Side-chain changes in a minibinder against a PD(D/E)XK endonuclease domain-containing protein

The target was a PD(D/E)XK endonuclease domain-containing protein from Gammaproteobacteria, possibly a single domain of it, with the sequence: MKNKTDVGRIADLDAILKGSVSEYYVASVIAGYGYEIAIVKGIGFDLLAICPETGKTYRIEVKGASKPAKTPNQKPRLQFHVKNIKAKTTDIVAFHYLPTDDLIFFPACSIRDNQTTVAIEIDTGFKKDPYQSWKECFEVLEGSD

The starting minibinder had the sequence: MDVRRGGVRVRVRLRFRRDRPDRIEVIVFFRRGRLFVVIIVDDDVYTFIFDEDGRFIRFVPGPGAERPASFEHIDDNNLIVTFN

Predicted structure:
């Protein structure tokens, strides 16, 4: 359950704390999907999801945002910095909006090597159920065998 | 390496014939009677699954990870994995 009083507190967090909050939240969501999850710092991704039935693993990068981009005369949107995401070191990217816990998963291969930003409109970009977006990543990942 | 979780003890040794990795990370969990030893070699992920007696069941590589050249099962609880 989202708590609107948390929006102001989250906006005041520094970047390191915001990153950690998103990682724990996304980890909790993926754990709810039935995966063993580990937070792995110092490697080219943030989380490792392990299917306990098969042992298959998925490297996950988490991108959190606390407020919309400052773009006058445009609808509010989040801008996520994705320059560090490479398909050979990351399988799935999670985009998380901290104030609402809105979440969507994309396969990392959908991000171009030279792409620096992913923009997501707050009102429309999270309409897909997070679990559905998670499952769709596997259609891409397993289809590329 | 020696790995212990859930009353199960195993040893997994990695050998690299060509390039030595820059980093190795290990994640261990025991779930539903199985011991999972997940080894991250640089950015590649390798899952080794053992039963509740420590017997090796199977190897599962992560996406894009190379399959090892060989497995050598020294005894019930000892596995050597060789990569090219």
């Amino acid at each position: 359950m989202k708590n609107k009083t948390d929006v102001g507190r989250i906006a005041d967090l520094d970047a390191i704390l915001k990153g950690s909050v998103s990682e724990y939240y996304v980890a909790s969501v993926i754990a709810g999907y039935g995966y063993e999850i580990a937070i792995v710092k110092g490697i080219g991704f943030d989380l490792l999801a392990i299917c306990p039935e098969t042992g298959k693993t998925y490297r996950i990068e988490v991108k959190g945002a606390s407020k919309p981009a400052k773009t006058p005369n445009q609808k509010p949107r989040l801008q996520f910095h994705v320059k560090n995401i490479k398909a050979k070191t990351t399988d799935i990217v999670a985009f998380h909006y901290l104030p609402t816990d809105d979440l969507i998963f994309f396969p990392a291969c959908s991000i171009r090597d030279n792409q620096t930003t992913v923009a997501i409109e707050i009102d429309t970009g999270f309409k897909k159920d997070p679990y559905q977006s998670w499952k769709e990543c596997f259609e891409v990942l397993e289809g590329s065998d | 390496m020696d790995v212990r979780r859930g009353g199960v003890r195993v040893r997994v040794r990695l050998r690299f014939r060509r390039d030595r990795p820059d980093r190795i990370e290990v994640i261990v969990f025991f779930r539903r009677g199985r011991l999972f030893v997940v080894i991250i070699v640089d950015d590649d992920v390798y899952t080794f699954i053992f039963d509740e007696d420590g017997r090796f069941i199977r190897f599962v590589p992560g996406p894009g990870a190379e399959r090892p050249a060989s497995f050598e099962h020294i005894d019930d609880n000892n596995l050597i994995v060789t990569f090219n």

All structures and outcomes described here were computed from models of the complex and its interface, not measured.

The first candidate changed two binder loop residues, Arg23 to Glu and Asp42 to Glu, and left computed binding about level. Arg23 had hydrogen-bonded to the backbone of target Gly42, whereas Glu23 rested against Gly42 and Ile43. Binder position 42 only grazed the target with either side chain. The starting sequence remained the working design.

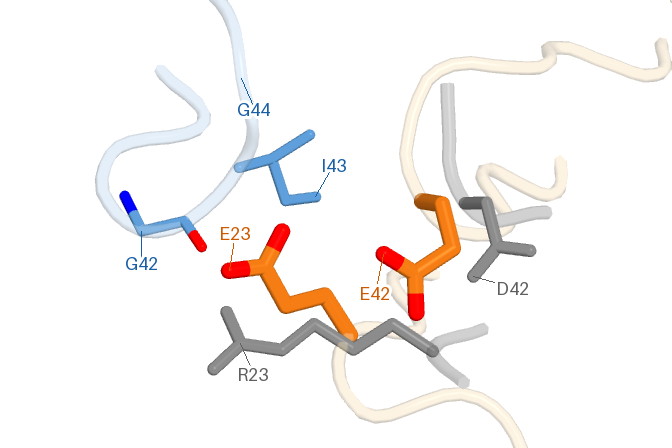
Arg23 to Glu and Asp42 to Glu near target Gly42, Ile43 and Gly44, with old side chains in gray, new ones in orange and target residues in blue. These views use one predicted model apiece and draw its polar contacts as dashes; some don't hold up in repeat predictions, and the text doesn't count them.

Changing Arg23 to Ala together with Thr47 to Gln was predicted to weaken binding severely, and the pair was dropped. Thr47, on a binder strand, had lain against target Gly55 and hydrogen-bonded to its backbone. A longer glutamine may not fit so close to the main chain, but the complex could not be modelled reliably and the two effects could not be separated.

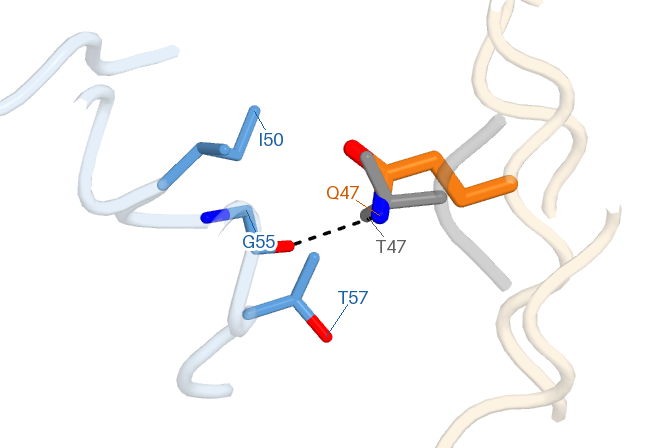
Thr47 to Gln beside target Ile50, Gly55 and Thr57.

Arg23 to Ser, made alone, ranked about the same as the working design and was not kept. Serine lost the bond to target Gly42 and only brushed Ile43, while binder Glu25 gained contact with target Val40 and binder Pro63 a backbone hydrogen bond to target Arg59. The arginine's bond therefore seemed dispensable.

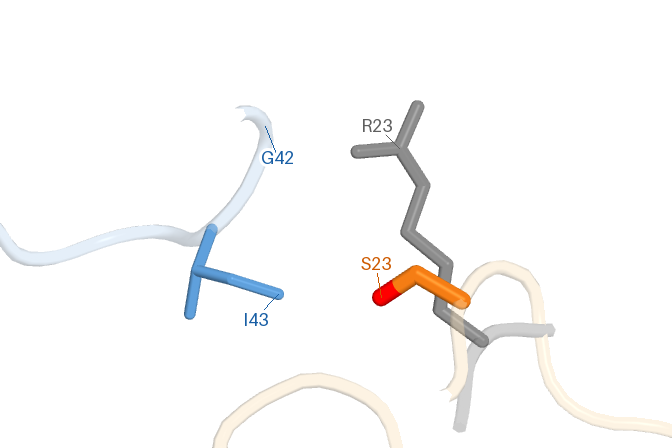
Arg23 to Ser near target Gly42 and Ile43.

A candidate combining Phe29 to Leu and Arg31 to Lys, on the same binder strand, came out behind in the prediction and was set aside. Lysine preserved the salt bridge to target Glu36 but gave up arginine's contact with Pro52. The phenyl ring had covered target Glu36 and Ile50, whereas leucine met Ala38, which binder Ile27 ceased to touch. Either loss of packing could have contributed.

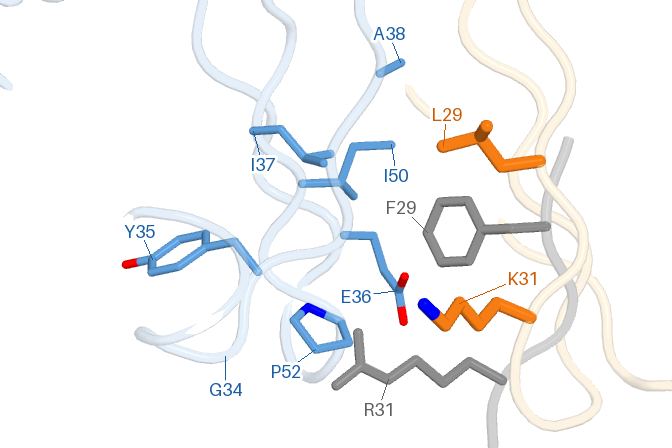
Phe29 to Leu and Arg31 to Lys, with target residues including Glu36, Ala38, Ile50 and Pro52.

With Phe29 changed to Asn and Phe36 to Ile, computed binding went down sharply, and neither change was retained. No dependable bound arrangement emerged. The rings, on neighbouring binder strands, had covered target Glu36, Ile50 and Pro52, so removing both plausibly stripped away much of a nonpolar contact surface.

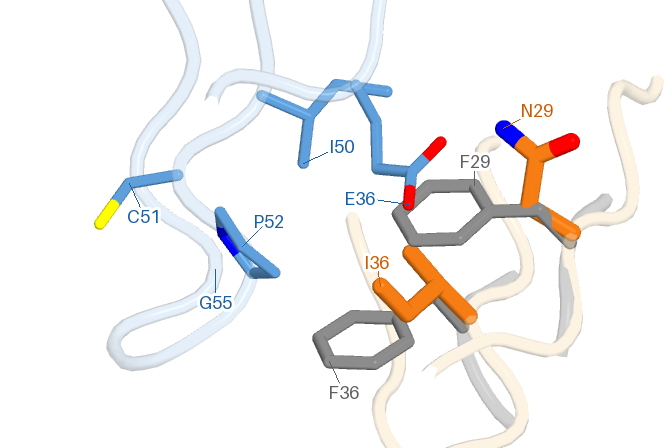
Phe29 to Asn and Phe36 to Ile, with target residues including Glu36, Ile50 and Pro52.

The strand changes Arg15 to Glu and Glu25 to Val were predicted to be tolerated, without earning a place in the working design. Position 15 had no lasting target contact with either charge. Val25 lost the glutamate's contact with target Ile43, and the salt bridge from binder Arg31 to target Glu36 also disappeared, suggesting that neither was essential.

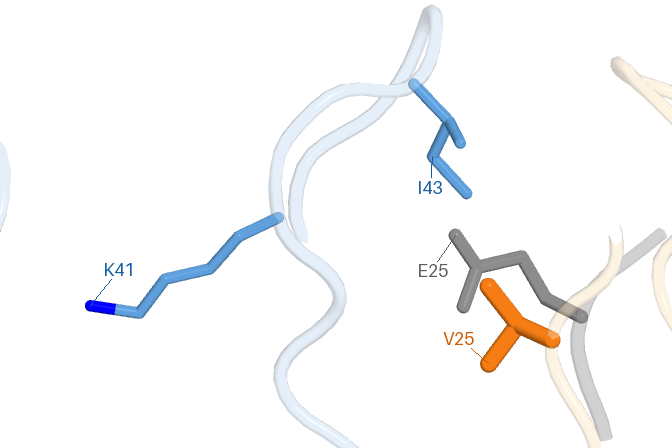
Glu25 to Val near target Lys41 and Ile43.

Pro63 to Arg, in a binder loop, was predicted to strengthen binding, and this candidate became the working design. Proline had only skimmed target Thr57, Arg59 and Asp91. Arginine lay along target Tyr58, Asp91 and Leu141, formed salt bridges with Asp91 and Glu142, and hydrogen-bonded to the backbone of Leu141; the position also made a backbone hydrogen bond to Arg59. A long, positively charged side chain apparently suited this partly acidic, partly nonpolar patch.

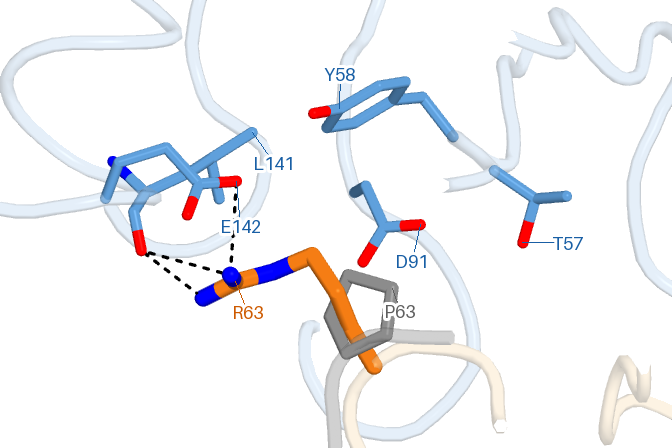
Pro63 to Arg among target Thr57, Tyr58, Asp91, Leu141 and Glu142.

On this background, Phe36 to Tyr ranked worse and was not adopted. The ring still lay against target Pro52, and its hydroxyl added a hydrogen bond to that residue's backbone. The contacts did not explain the decline, though the cost of taking a hydroxyl out of water may have exceeded the value of the bond.

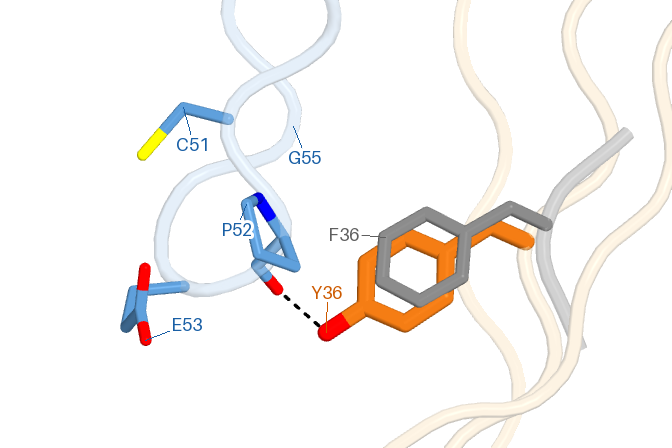
Phe36 to Tyr beside target Cys51, Pro52, Glu53 and Gly55.

Arg34 to Lys made no appreciable difference to computed binding, so arginine stayed. This binder strand residue had scarcely reached target Glu53, and lysine, which kept the charge, had no persistent contact. There was probably little to lose here.

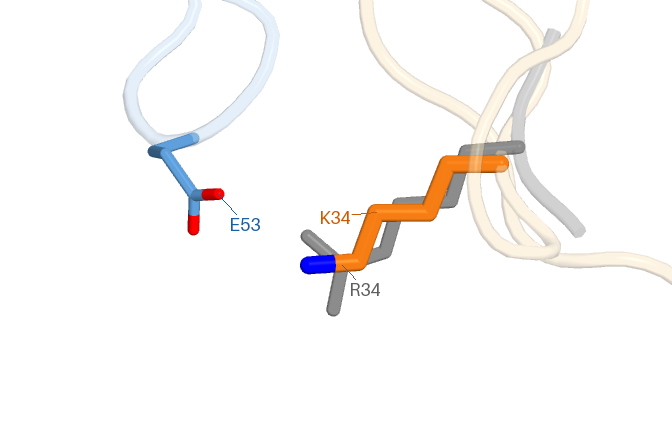
Arg34 to Lys near target Glu53.

Changing Arg63 to Glu was predicted to be damaging, and the working design kept its arginine. The backbone hydrogen bond to target Arg59 survived, but the salt bridges, the packing and the bond to Leu141 were lost. A carboxylate was presumably unwelcome near target Asp91 and Glu142. New contacts from binder Arg23 to target Lys41 and from binder Glu25 to target Ile43 did not compensate.

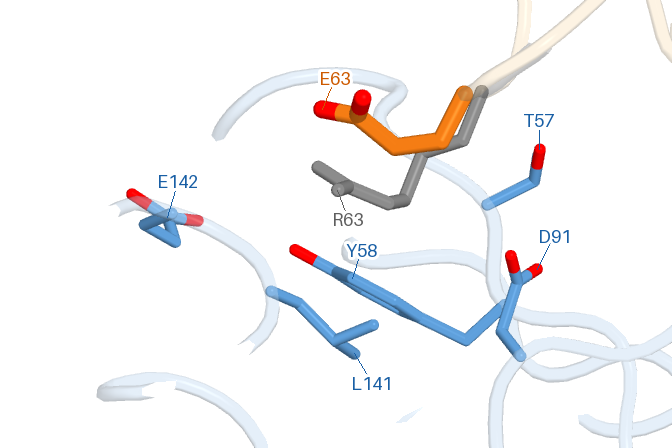
Arg63 to Glu among target Thr57, Tyr58, Asp91, Leu141 and Glu142.

Arg20 to Asp was neutral in the prediction and was not carried forward. Neither side chain at this binder loop position engaged the target, which probably explains why reversing the charge mattered so little. Binder Arg23 gained a hydrogen bond to the backbone of target Lys41, to no evident benefit.

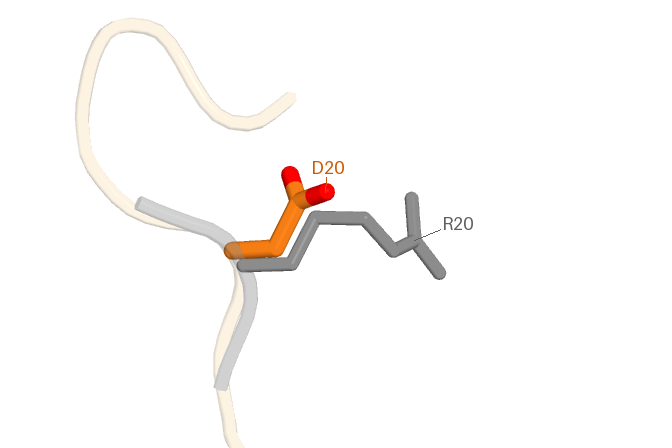
Arg20 to Asp, with no target residue close enough to be drawn.

The single change Phe29 to Ser came out far behind in the prediction and was discarded. Serine still touched target Glu36 but no longer reached Ile50. With no accompanying change, this candidate isolated the importance of Phe29, most likely as a large hydrophobic cover for that isoleucine.

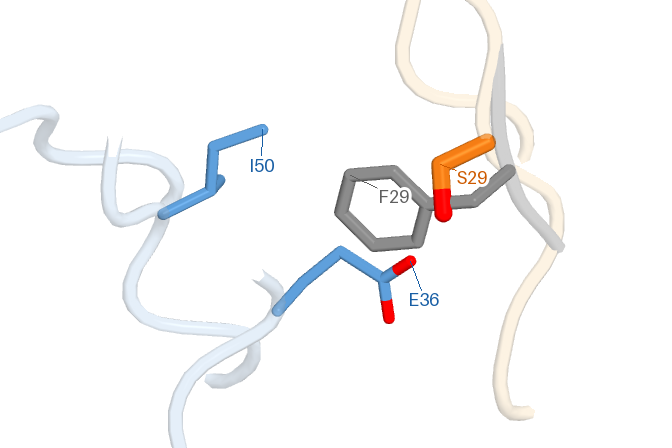
Phe29 to Ser beside target Glu36 and Ile50.

Computed binding held steady when Arg23 was changed to Tyr, and the working design stayed as it was. Arginine had bonded to the backbone of target Gly42 and leaned on Gly42 and Ile43; tyrosine lay against Lys41 and Gly42 without that bond. Binder Ile40 also lost touch with target Phe45. This target loop appeared to accept quite different partners.

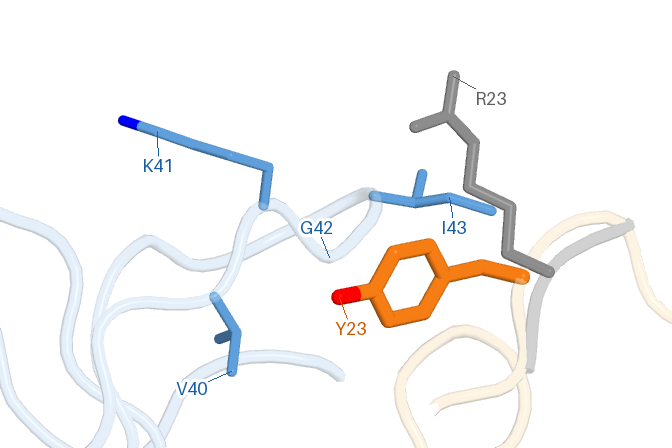
Arg23 to Tyr near target Val40, Lys41, Gly42 and Ile43.

Asp43 to Glu, in a binder loop, ranked level with the working design and was not taken up. Glutamate kept the backbone hydrogen bond to target Arg59 and the contact with Thr89, but exchanged aspartate's bond to the Gly44 backbone for contact with target Ile43. Binder Ile40 again drew away from target Phe45. The gains and losses may have offset each other.

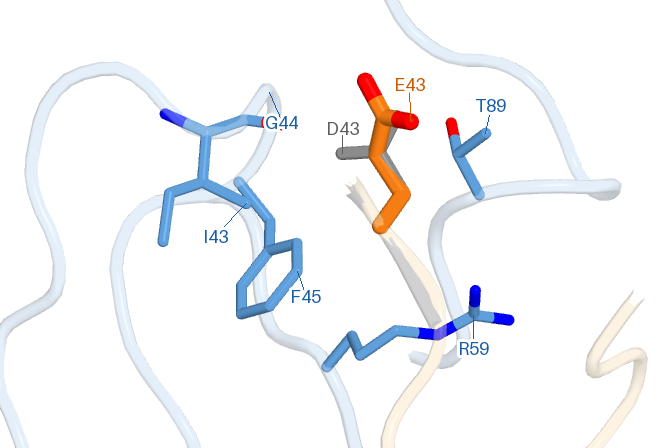
Binder Asp43 to Glu among target Ile43, Gly44, Phe45, Arg59 and Thr89.

Pairing Ile49 to His with Arg63 to Leu was predicted to be highly damaging, and both were rejected. Leucine retained contact with target Tyr58, Asp91 and Leu141 but made none of arginine's salt bridges or hydrogen bonds. Strand position 49 stayed at the fringe of target Thr54 and Gly55. The lost polar contacts offered a likely explanation, although a cost from the histidine could not be excluded.

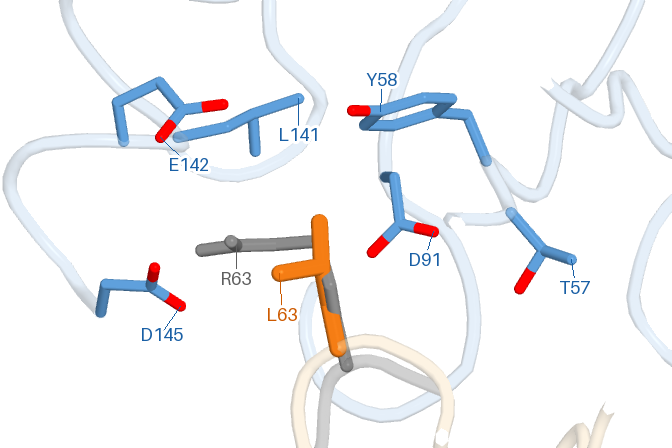
Arg63 to Leu, with target residues including Tyr58, Asp91, Leu141 and Glu142.

Arg23 to Gln with Ile57 to Leu was predicted to be tolerated but offered no advantage, so neither was kept. Glutamine reproduced arginine's hydrogen bond to target Gly42 and its contacts with Gly42 and Ile43, showing that these required no positive charge. Binder strand position 57 had no sustained target contact before or after.

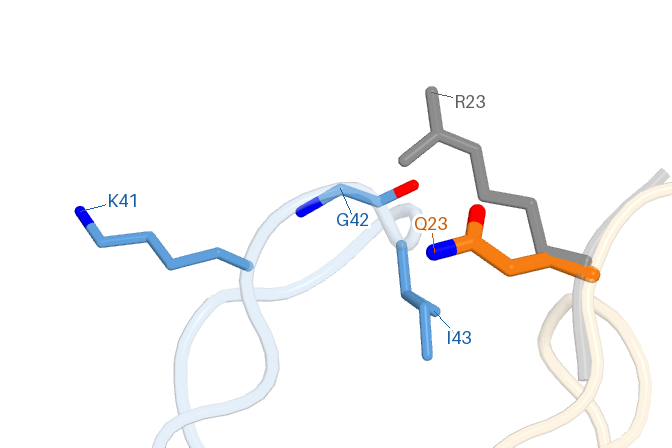
Arg23 to Gln near target Lys41, Gly42 and Ile43.

Computed binding went down when Phe29 to Leu was combined with Arg31 to Phe, and the working design was left unaltered. Leu29 touched target Glu36 but not Ile50. Phe31 lay against Glu36 and Pro52 but could not form a salt bridge, and binder Ile40 lost contact with target Leu48. Both Leu29 candidates thus lost the contact between position 29 and Ile50, a plausible shared weakness, though leucine was never tested alone.

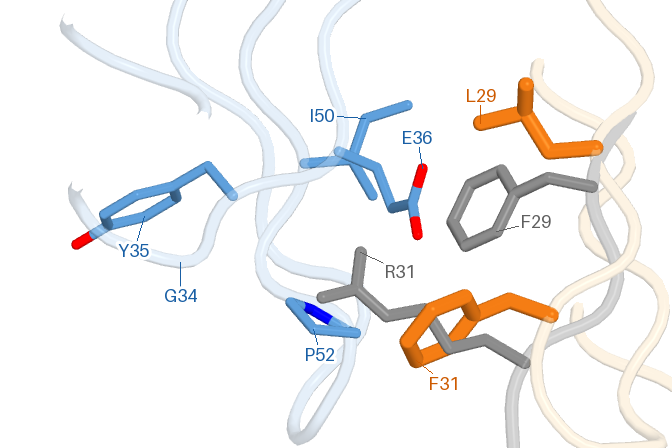
Phe29 to Leu and Arg31 to Phe, with target residues including Glu36, Ile50 and Pro52.

The combination of Asp43 to Val and Leu79 to Val was predicted to be advantageous and became the working design. Val43 kept the backbone hydrogen bond to target Arg59 and the contact with Thr89, while losing the bond to Gly44. Strand position 79 had no regular target contact in either form. Elsewhere, binder Glu25 gained contact with target Ile43, and binder Glu66 lost a salt bridge to target Lys88. These contacts did not clearly account for the gain. Valine may be easier than aspartate to bury beside Thr89, but neither change could be credited alone.

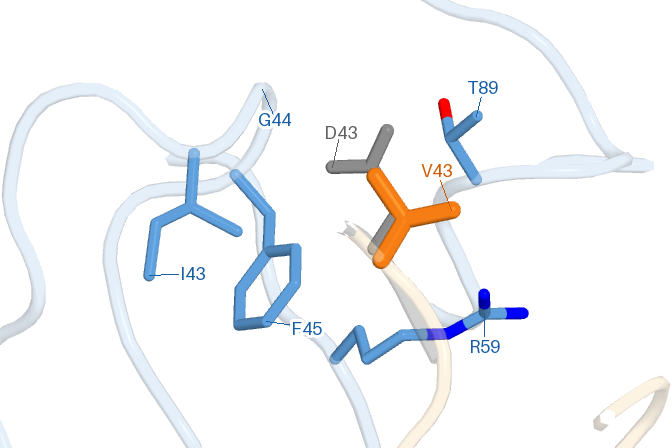
Binder Asp43 to Val among target Ile43, Gly44, Phe45, Arg59 and Thr89.

This was the best design overall, carrying Pro63 to Arg, Asp43 to Val and Leu79 to Val. It ranked far better than the starting design, with a confidently predicted interface, and its sequence was: MDVRRGGVRVRVRLRFRRDRPDRIEVIVFFRRGRLFVVIIVDVDVYTFIFDEDGRFIRFVPGRGAERPASFEHIDDNNVIVTFN

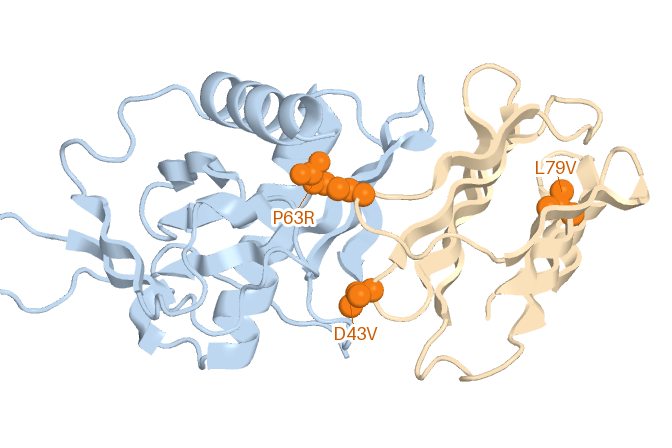
The final complex, with the target in pale blue, the binder in pale orange and the side chains that differ from the start as orange spheres.

Taken together, the predictions favored a hydrophobic binder sheet over the target's strands, with phenylalanine at position 29 against target Ile50 and at position 36 against Pro52. Binder Ile27, Val38, Ile40, Val45 and Val60 extended this surface, though none was varied. Around it, binder Thr47 bonded to target Gly55, and binder Arg31 and Arg32 paired with target Glu36 and Glu53, without their individual worth being established. Position 63 favored arginine, which in the final model lay against target Asp91 and Leu141 and hydrogen-bonded to Leu141 and Ser144, although its earlier salt bridges were no longer seen. Binder position 43 held its backbone bond to target Arg59 with every side chain tried, and valine was favored there alongside Val79. Position 23 accepted varied side chains, and the changes at 15, 20, 34, 42 and 57 appeared to matter little. The predictions argued against a small polar residue at 29, a hydroxyl on the ring at 36 and an acid at 63, and, less certainly because they were tested only in pairs, against leucine at 29 or 63 and glutamine at 47.